Q: What surface of the target does this binder cover?

A: It lies across a mostly helical patch of a DUF1798 domain-containing protein from Planococcaceae, where phenylalanines and a valine sit among charged and polar side chains. The structures and binding effects described here are all computed, not measured.

Q: The target sequence is: MIEKMTEELLNECKESWQRFLNMRETNTSPDFFKEVKPYADAYHAKLAIWQAEVEKWIDLHKPKHVHKIQIKNAVDAMDQFIVQSFFQQTSRKRLYQSIQSVTYTLETLQRTLKKDDTDA

The starting minibinder, 84 residues long, is: DKVVESMVMMVLQFALRPDGGFKRQFARKIVRFFRKMSARQLRALIRKTKKTLKDHSGELNRAEKRSIRKGIRFAKRALAEAQS

The two are predicted to dock like this:
């Protein structure tokens, strides 16, 4: 269900920011192949499924405030910032801005999904 | 060397990109970083990235390996420029 998947992605936005802060606070370097890659691969697969479901929903319901280009941009940004959140050398400002942009898109979709449910 | 380790990680990060790694914008960015590196640093980068590719080949798919090899080719090009 799109609603549950969207909530999980919103949680990952929060987790990505906290992961970045933790890596900087502890001066930690992750194991790329044991930690980063498996995590990134799992979320890439989740994002691909989510994108397909949301885009199908958009085609069917033609919502006013959610467009496929926003979804595509959110997926692309999220694929990048999940990986970047593991590395303390990542730009703090750019990471935060990317996470906030995706969070806004996800929250807009979440509100739209709830309104569609209510109207039905 | 922190610079070398950071650039190895950057090459690996780009290999995880869904579009196969090296779009023109990203290629330009990574090449800009390579051009700031000394010949010594570039040789170390190439060696470490090749070793990573060899040691972890079972954990990389064909597209990811191709992207990493592309990164090595860019580093070799930058090395040739640094030595001329």

With that as the parent sequence, what does methionine 9 to tyrosine do?

A: Met9, in the binder's first helix, rests against the target's Phe32 and Phe87. The change is predicted to weaken binding. Tyrosine keeps both contacts and hydrogen-bonds to the backbone of target Pro30, so the contacts alone do not explain the loss. Flexible methionine may simply fit better.

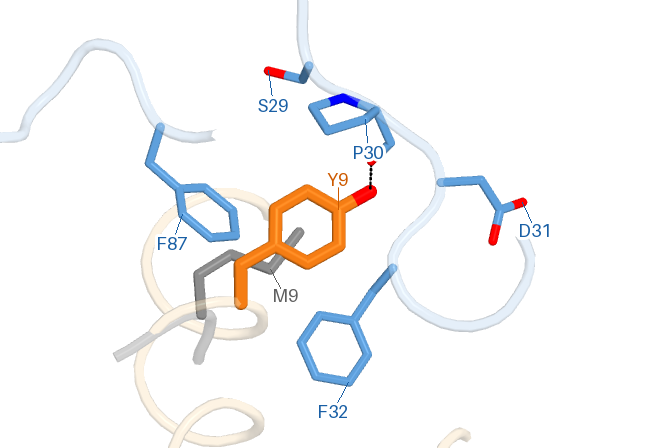
Methionine 9 to tyrosine, with the old side chain gray, the new one orange, and target residues including Pro30, Phe32 and Phe87 blue. Each close-up shows one of several predicted models, with close polar atoms joined by dashes; the text goes by what most predictions agree on, which may be fewer bonds.

Q: What about glutamate 64 to aspartate?

A: Glu64, in the binder's fourth helix, forms a salt bridge with target Lys37, near the like-charged Asp41. Predicted binding is reduced. Aspartate makes no lasting contact, probably because it is too short. The binder also shifts, gaining contacts with the target's His44 and Gln89 while its own Glu59 and Leu60 leave target Phe33.

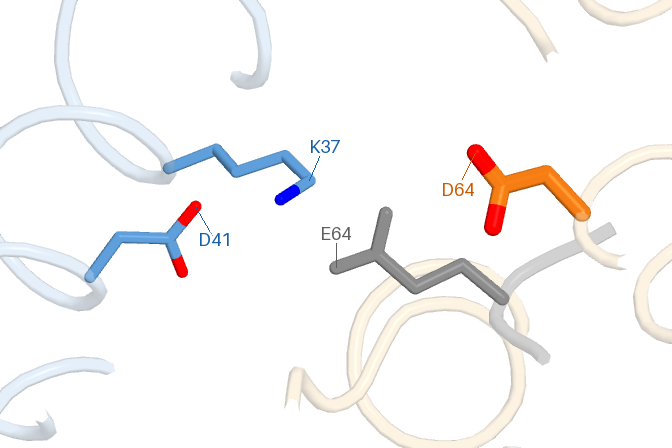
Glutamate 64 to aspartate, beside target Lys37 and Asp41.

Q: And arginine 17 to asparagine together with leucine 60 to tyrosine?

A: Both sit in binder loops: Arg17 hydrogen-bonds to target Gln80, and Leu60 lies against target Phe33 and Lys37. The pair brings a large predicted loss. The binder can no longer be placed reliably, and either change could be responsible.

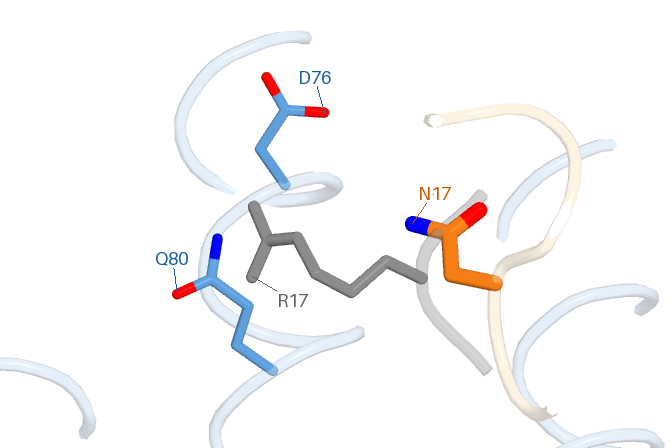
Arginine 17 to asparagine, near target Asp76 and Gln80.

Q: How does glutamate 64 to valine fare?

A: This replaces the binder's salt-bridge partner for target Lys37, and the candidate is expected to be a much weaker binder. No clear binding arrangement emerges. Together with the aspartate result, this suggests that both charge and reach matter here.

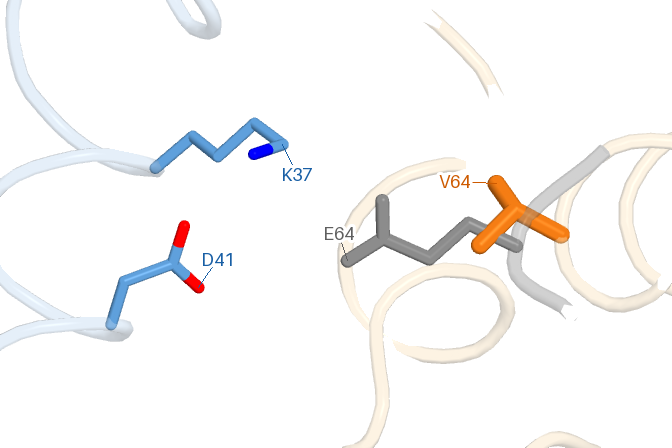
Glutamate 64 to valine, with target Lys37 and Asp41.

Q: What happens with leucine 60 to aspartate?

A: The binder's Leu60 touches the target's Phe33 and Lys37. The change is computed to be highly unfavorable, leaving the binder's position uncertain. Although aspartate could in principle pair with lysine, it probably cannot replace leucine's nonpolar surface beside an aromatic ring.

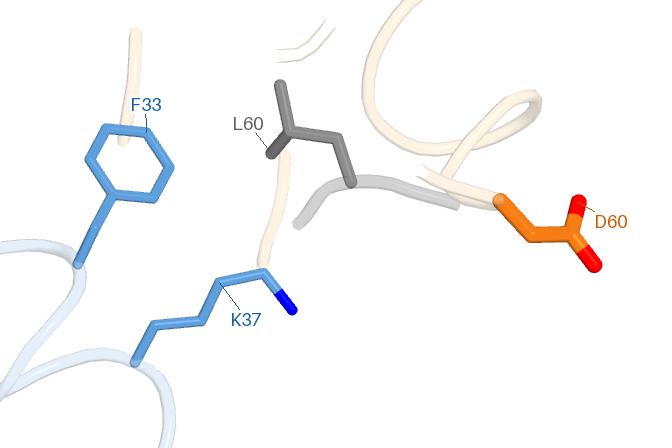
Leucine 60 to aspartate, overlaid on the parent's pose beside target Phe33 and Lys37.

Q: And arginine 17 to aspartate?

A: The binder's Arg17 leans on target Gln80 as well as hydrogen-bonding to it. Predicted binding is sharply reduced, with no dependable complex to inspect. A short, negative side chain may lose that contact while being repelled by the target's nearby Asp76.

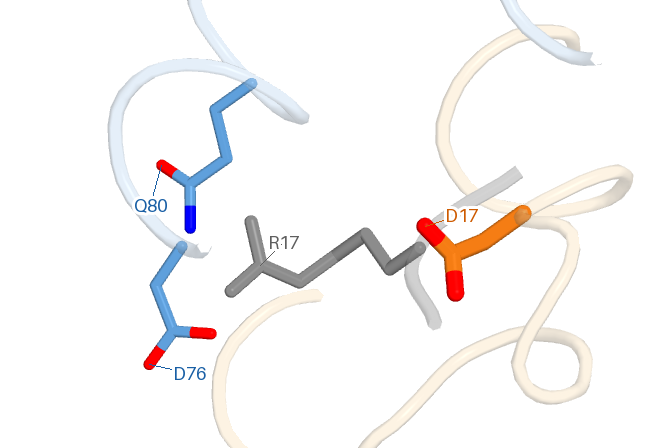
Arginine 17 to aspartate, near target Asp76 and Gln80.

Q: What about leucine 12 to phenylalanine with glutamate 64 to asparagine?

A: Leu12, in the binder's first helix, nestles against target Phe32 and Phe33, while its Glu64 pairs with target Lys37. The combination is predicted to weaken binding greatly, and the docking becomes uncertain. Crowding by the new ring and loss of the charge are both plausible, but this candidate cannot separate them.

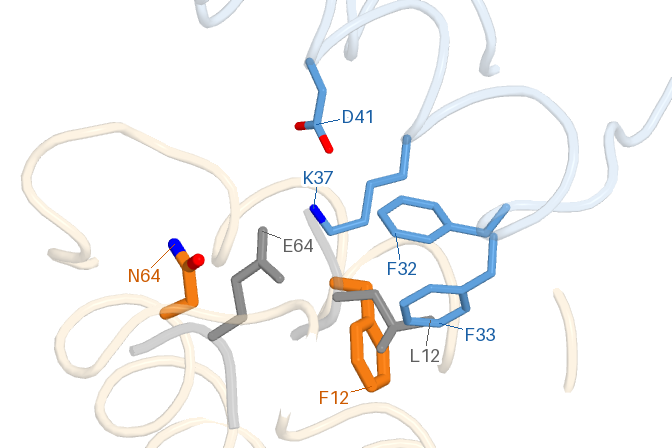
Leucine 12 to phenylalanine and glutamate 64 to asparagine, with target Phe32, Phe33, Lys37 and Asp41.

Q: What does leucine 12 to isoleucine do?

A: It rearranges the same atoms in the side chain that meets target Phe32 and Phe33. The result is a large predicted loss, without a trustworthy placement. Isoleucine branches closer to the backbone, so shape seems to matter here beyond hydrophobicity.

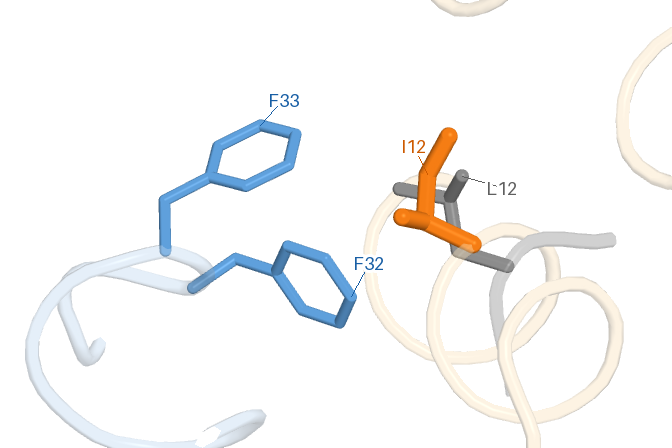
Leucine 12 to isoleucine, beside target Phe32 and Phe33.

Q: How about glutamate 59 to glutamine?

A: Glu59, in the binder's third helix, lies against target Phe33. The change is predicted to strengthen binding and joins the parent sequence. Glutamine keeps that contact, and its backbone hydrogen-bonds to target Lys37. Elsewhere, binder Phe22 meets target Gln80, while binder Gln13 leaves target Val83. A neutral amide is probably easier to bury against the ring than a charge.

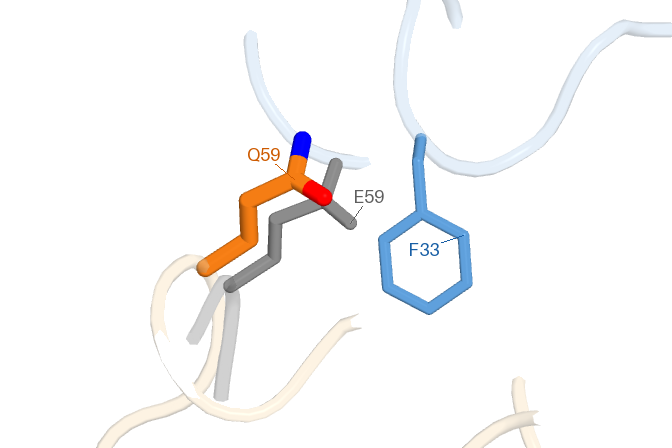
Glutamate 59 to glutamine, beside target Phe33.

Q: From there, what about glutamine 59 to valine?

A: The binder's Gln59 has the contact with target Phe33 and the backbone bond to Lys37. This candidate is expected to be a far weaker binder. Valine still touches the ring, but the hydrogen bond is gone. Its short, branched side chain may suit the helix poorly or cover the ring less well.

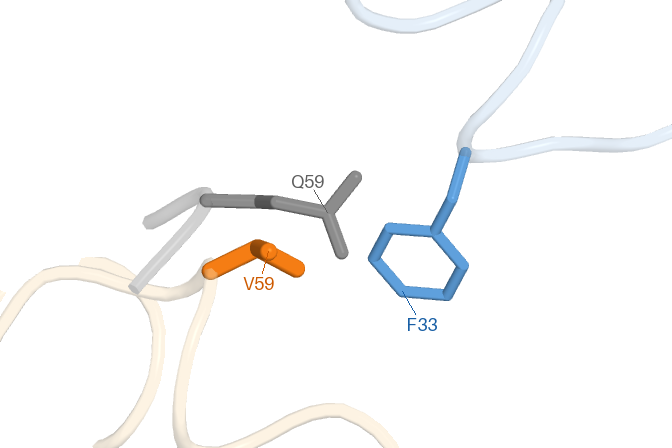
Glutamine 59 to valine, next to target Phe33.

Q: And serine 6 to glutamate with arginine 17 to glutamine?

A: Ser6, in the binder's first helix, has no persistent target contact, and its Arg17 now only grazes target Gln80 and Gln84. Predicted binding is improved, and both changes carry forward. The new Glu6 brushes target Gln89, Gln17 lightly meets target Gln80 and Val83, and binder Pro18 settles against that same Gln80. The loop may sit better, but neither change can take the credit alone.

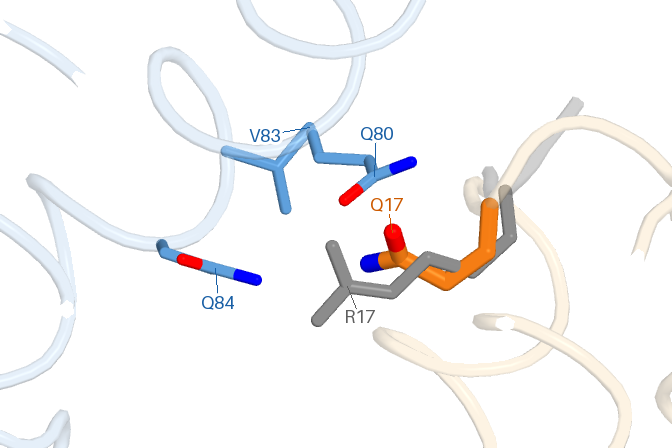
Arginine 17 to glutamine, with target Gln80, Val83 and Gln84.

Q: What happens with histidine 56 to tryptophan?

A: His56, in the binder's third helix, contacts target Phe33. The change is computed to be strongly unfavorable. Tryptophan still reaches that ring, but the binder's Gln59 no longer does, suggesting that the larger side chain displaces its neighbor.

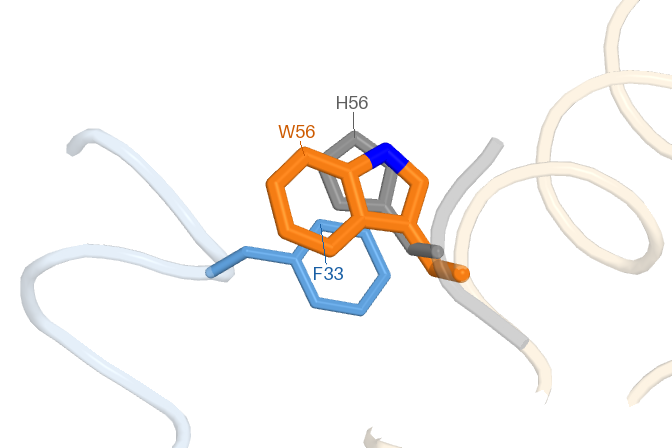
Histidine 56 to tryptophan, beside target Phe33.

Q: How does proline 18 to asparagine fare?

A: Pro18, in the loop after the binder's first helix, rests on target Gln80. Predicted binding is essentially unchanged, and the parent sequence keeps proline. Asparagine skims the target's Asp76 and Asp79, so this polar edge may tolerate some variety.

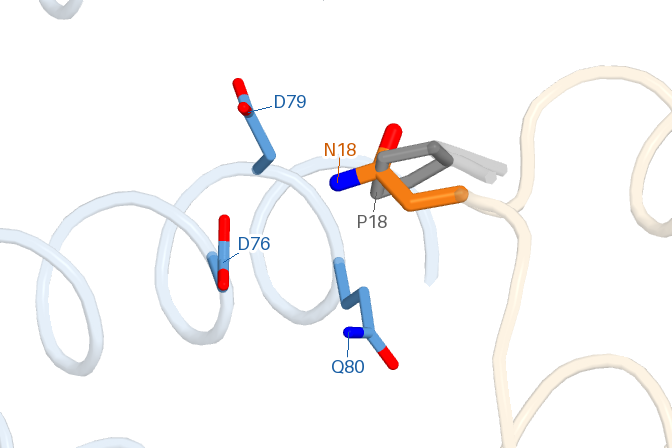
Proline 18 to asparagine, near target Asp76, Asp79 and Gln80.

Q: What about glutamine 17 to leucine?

A: The binder's Gln17 makes only glancing contact with target Gln80 and Val83. There is a predicted gain, and leucine enters the parent sequence. It sits against that valine, probably giving it a better nonpolar partner than an amide or a charged group.

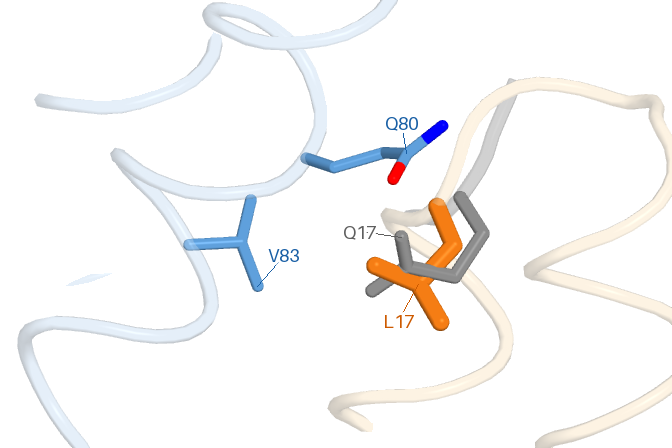
Glutamine 17 to leucine, with target Gln80 and Val83.

Q: And methionine 9 to glutamine?

A: The binder's Met9 still lies against target Phe32 and Phe87. The change is computed to be unfavorable. Glutamine only brushes those rings and target Pro30. Its length is similar, but its polar tip likely suits this aromatic surface less well.

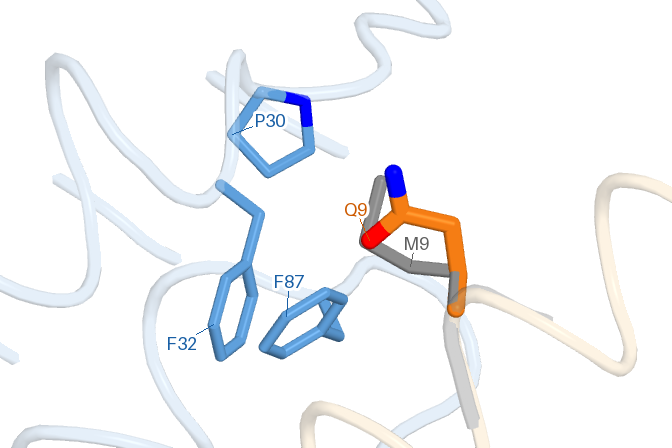
Methionine 9 to glutamine, near target Pro30, Phe32 and Phe87.

Q: What does glutamine 59 to methionine do?

A: The binder's Gln59 touches target Phe33 and bonds through its backbone to target Lys37. Predicted binding stays about the same, so glutamine remains. Methionine keeps the ring contact without the hydrogen bond, suggesting that a long, uncharged side chain matters more than that bond.

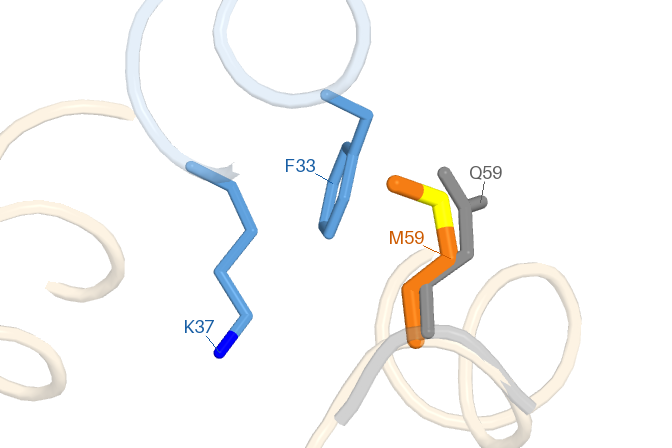
Glutamine 59 to methionine, beside target Phe33.

Q: Which candidate comes out best overall?

A: The one combining serine 6 to glutamate, arginine 17 to leucine and glutamate 59 to glutamine. It is expected to be a much stronger binder than the start, and its interface is predicted with confidence. Its sequence is: DKVVEEMVMMVLQFALLPDGGFKRQFARKIVRFFRKMSARQLRALIRKTKKTLKDHSGQLNRAEKRSIRKGIRFAKRALAEAQS

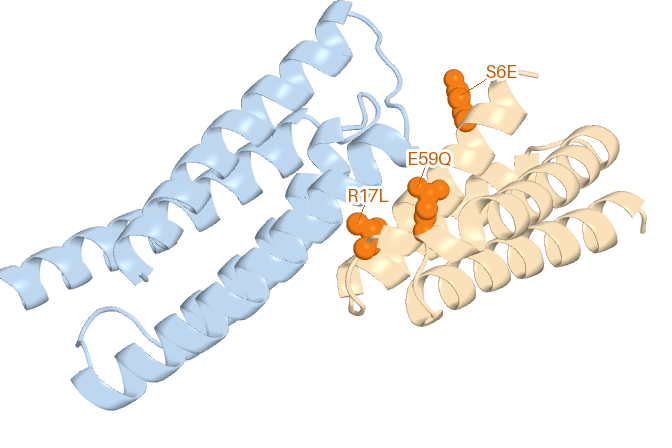
The whole final complex, with the target pale blue, the binder pale orange and the side chains that differ from the start as orange spheres.

Q: So what does this target want from a binder?

A: The predictions favor well-fitted nonpolar cover for its phenylalanines and valine. The binder's Met9, Leu12, Gln13 and Leu16 together cover target Phe32, Phe33, Val83 and Phe87, with methionine preferred at 9 and leucine at 12. Leucine is also favored at binder position 17, against target Val83, while binder Pro18 and Phe22 meet the polar edge around target Gln80.

The binder's Thr52, His56, Gln59 and Leu60 surround target Phe33, and position 59 does best with a long, neutral side chain. At binder position 64, the predictions favor glutamate, apparently for the charge and reach to pair with target Lys37.

They disfavor aspartate at binder positions 17, 60 and 64, branching near the backbone at 12, 59 and 64, bulky rings at 9 and 56, and a polar amide at 9.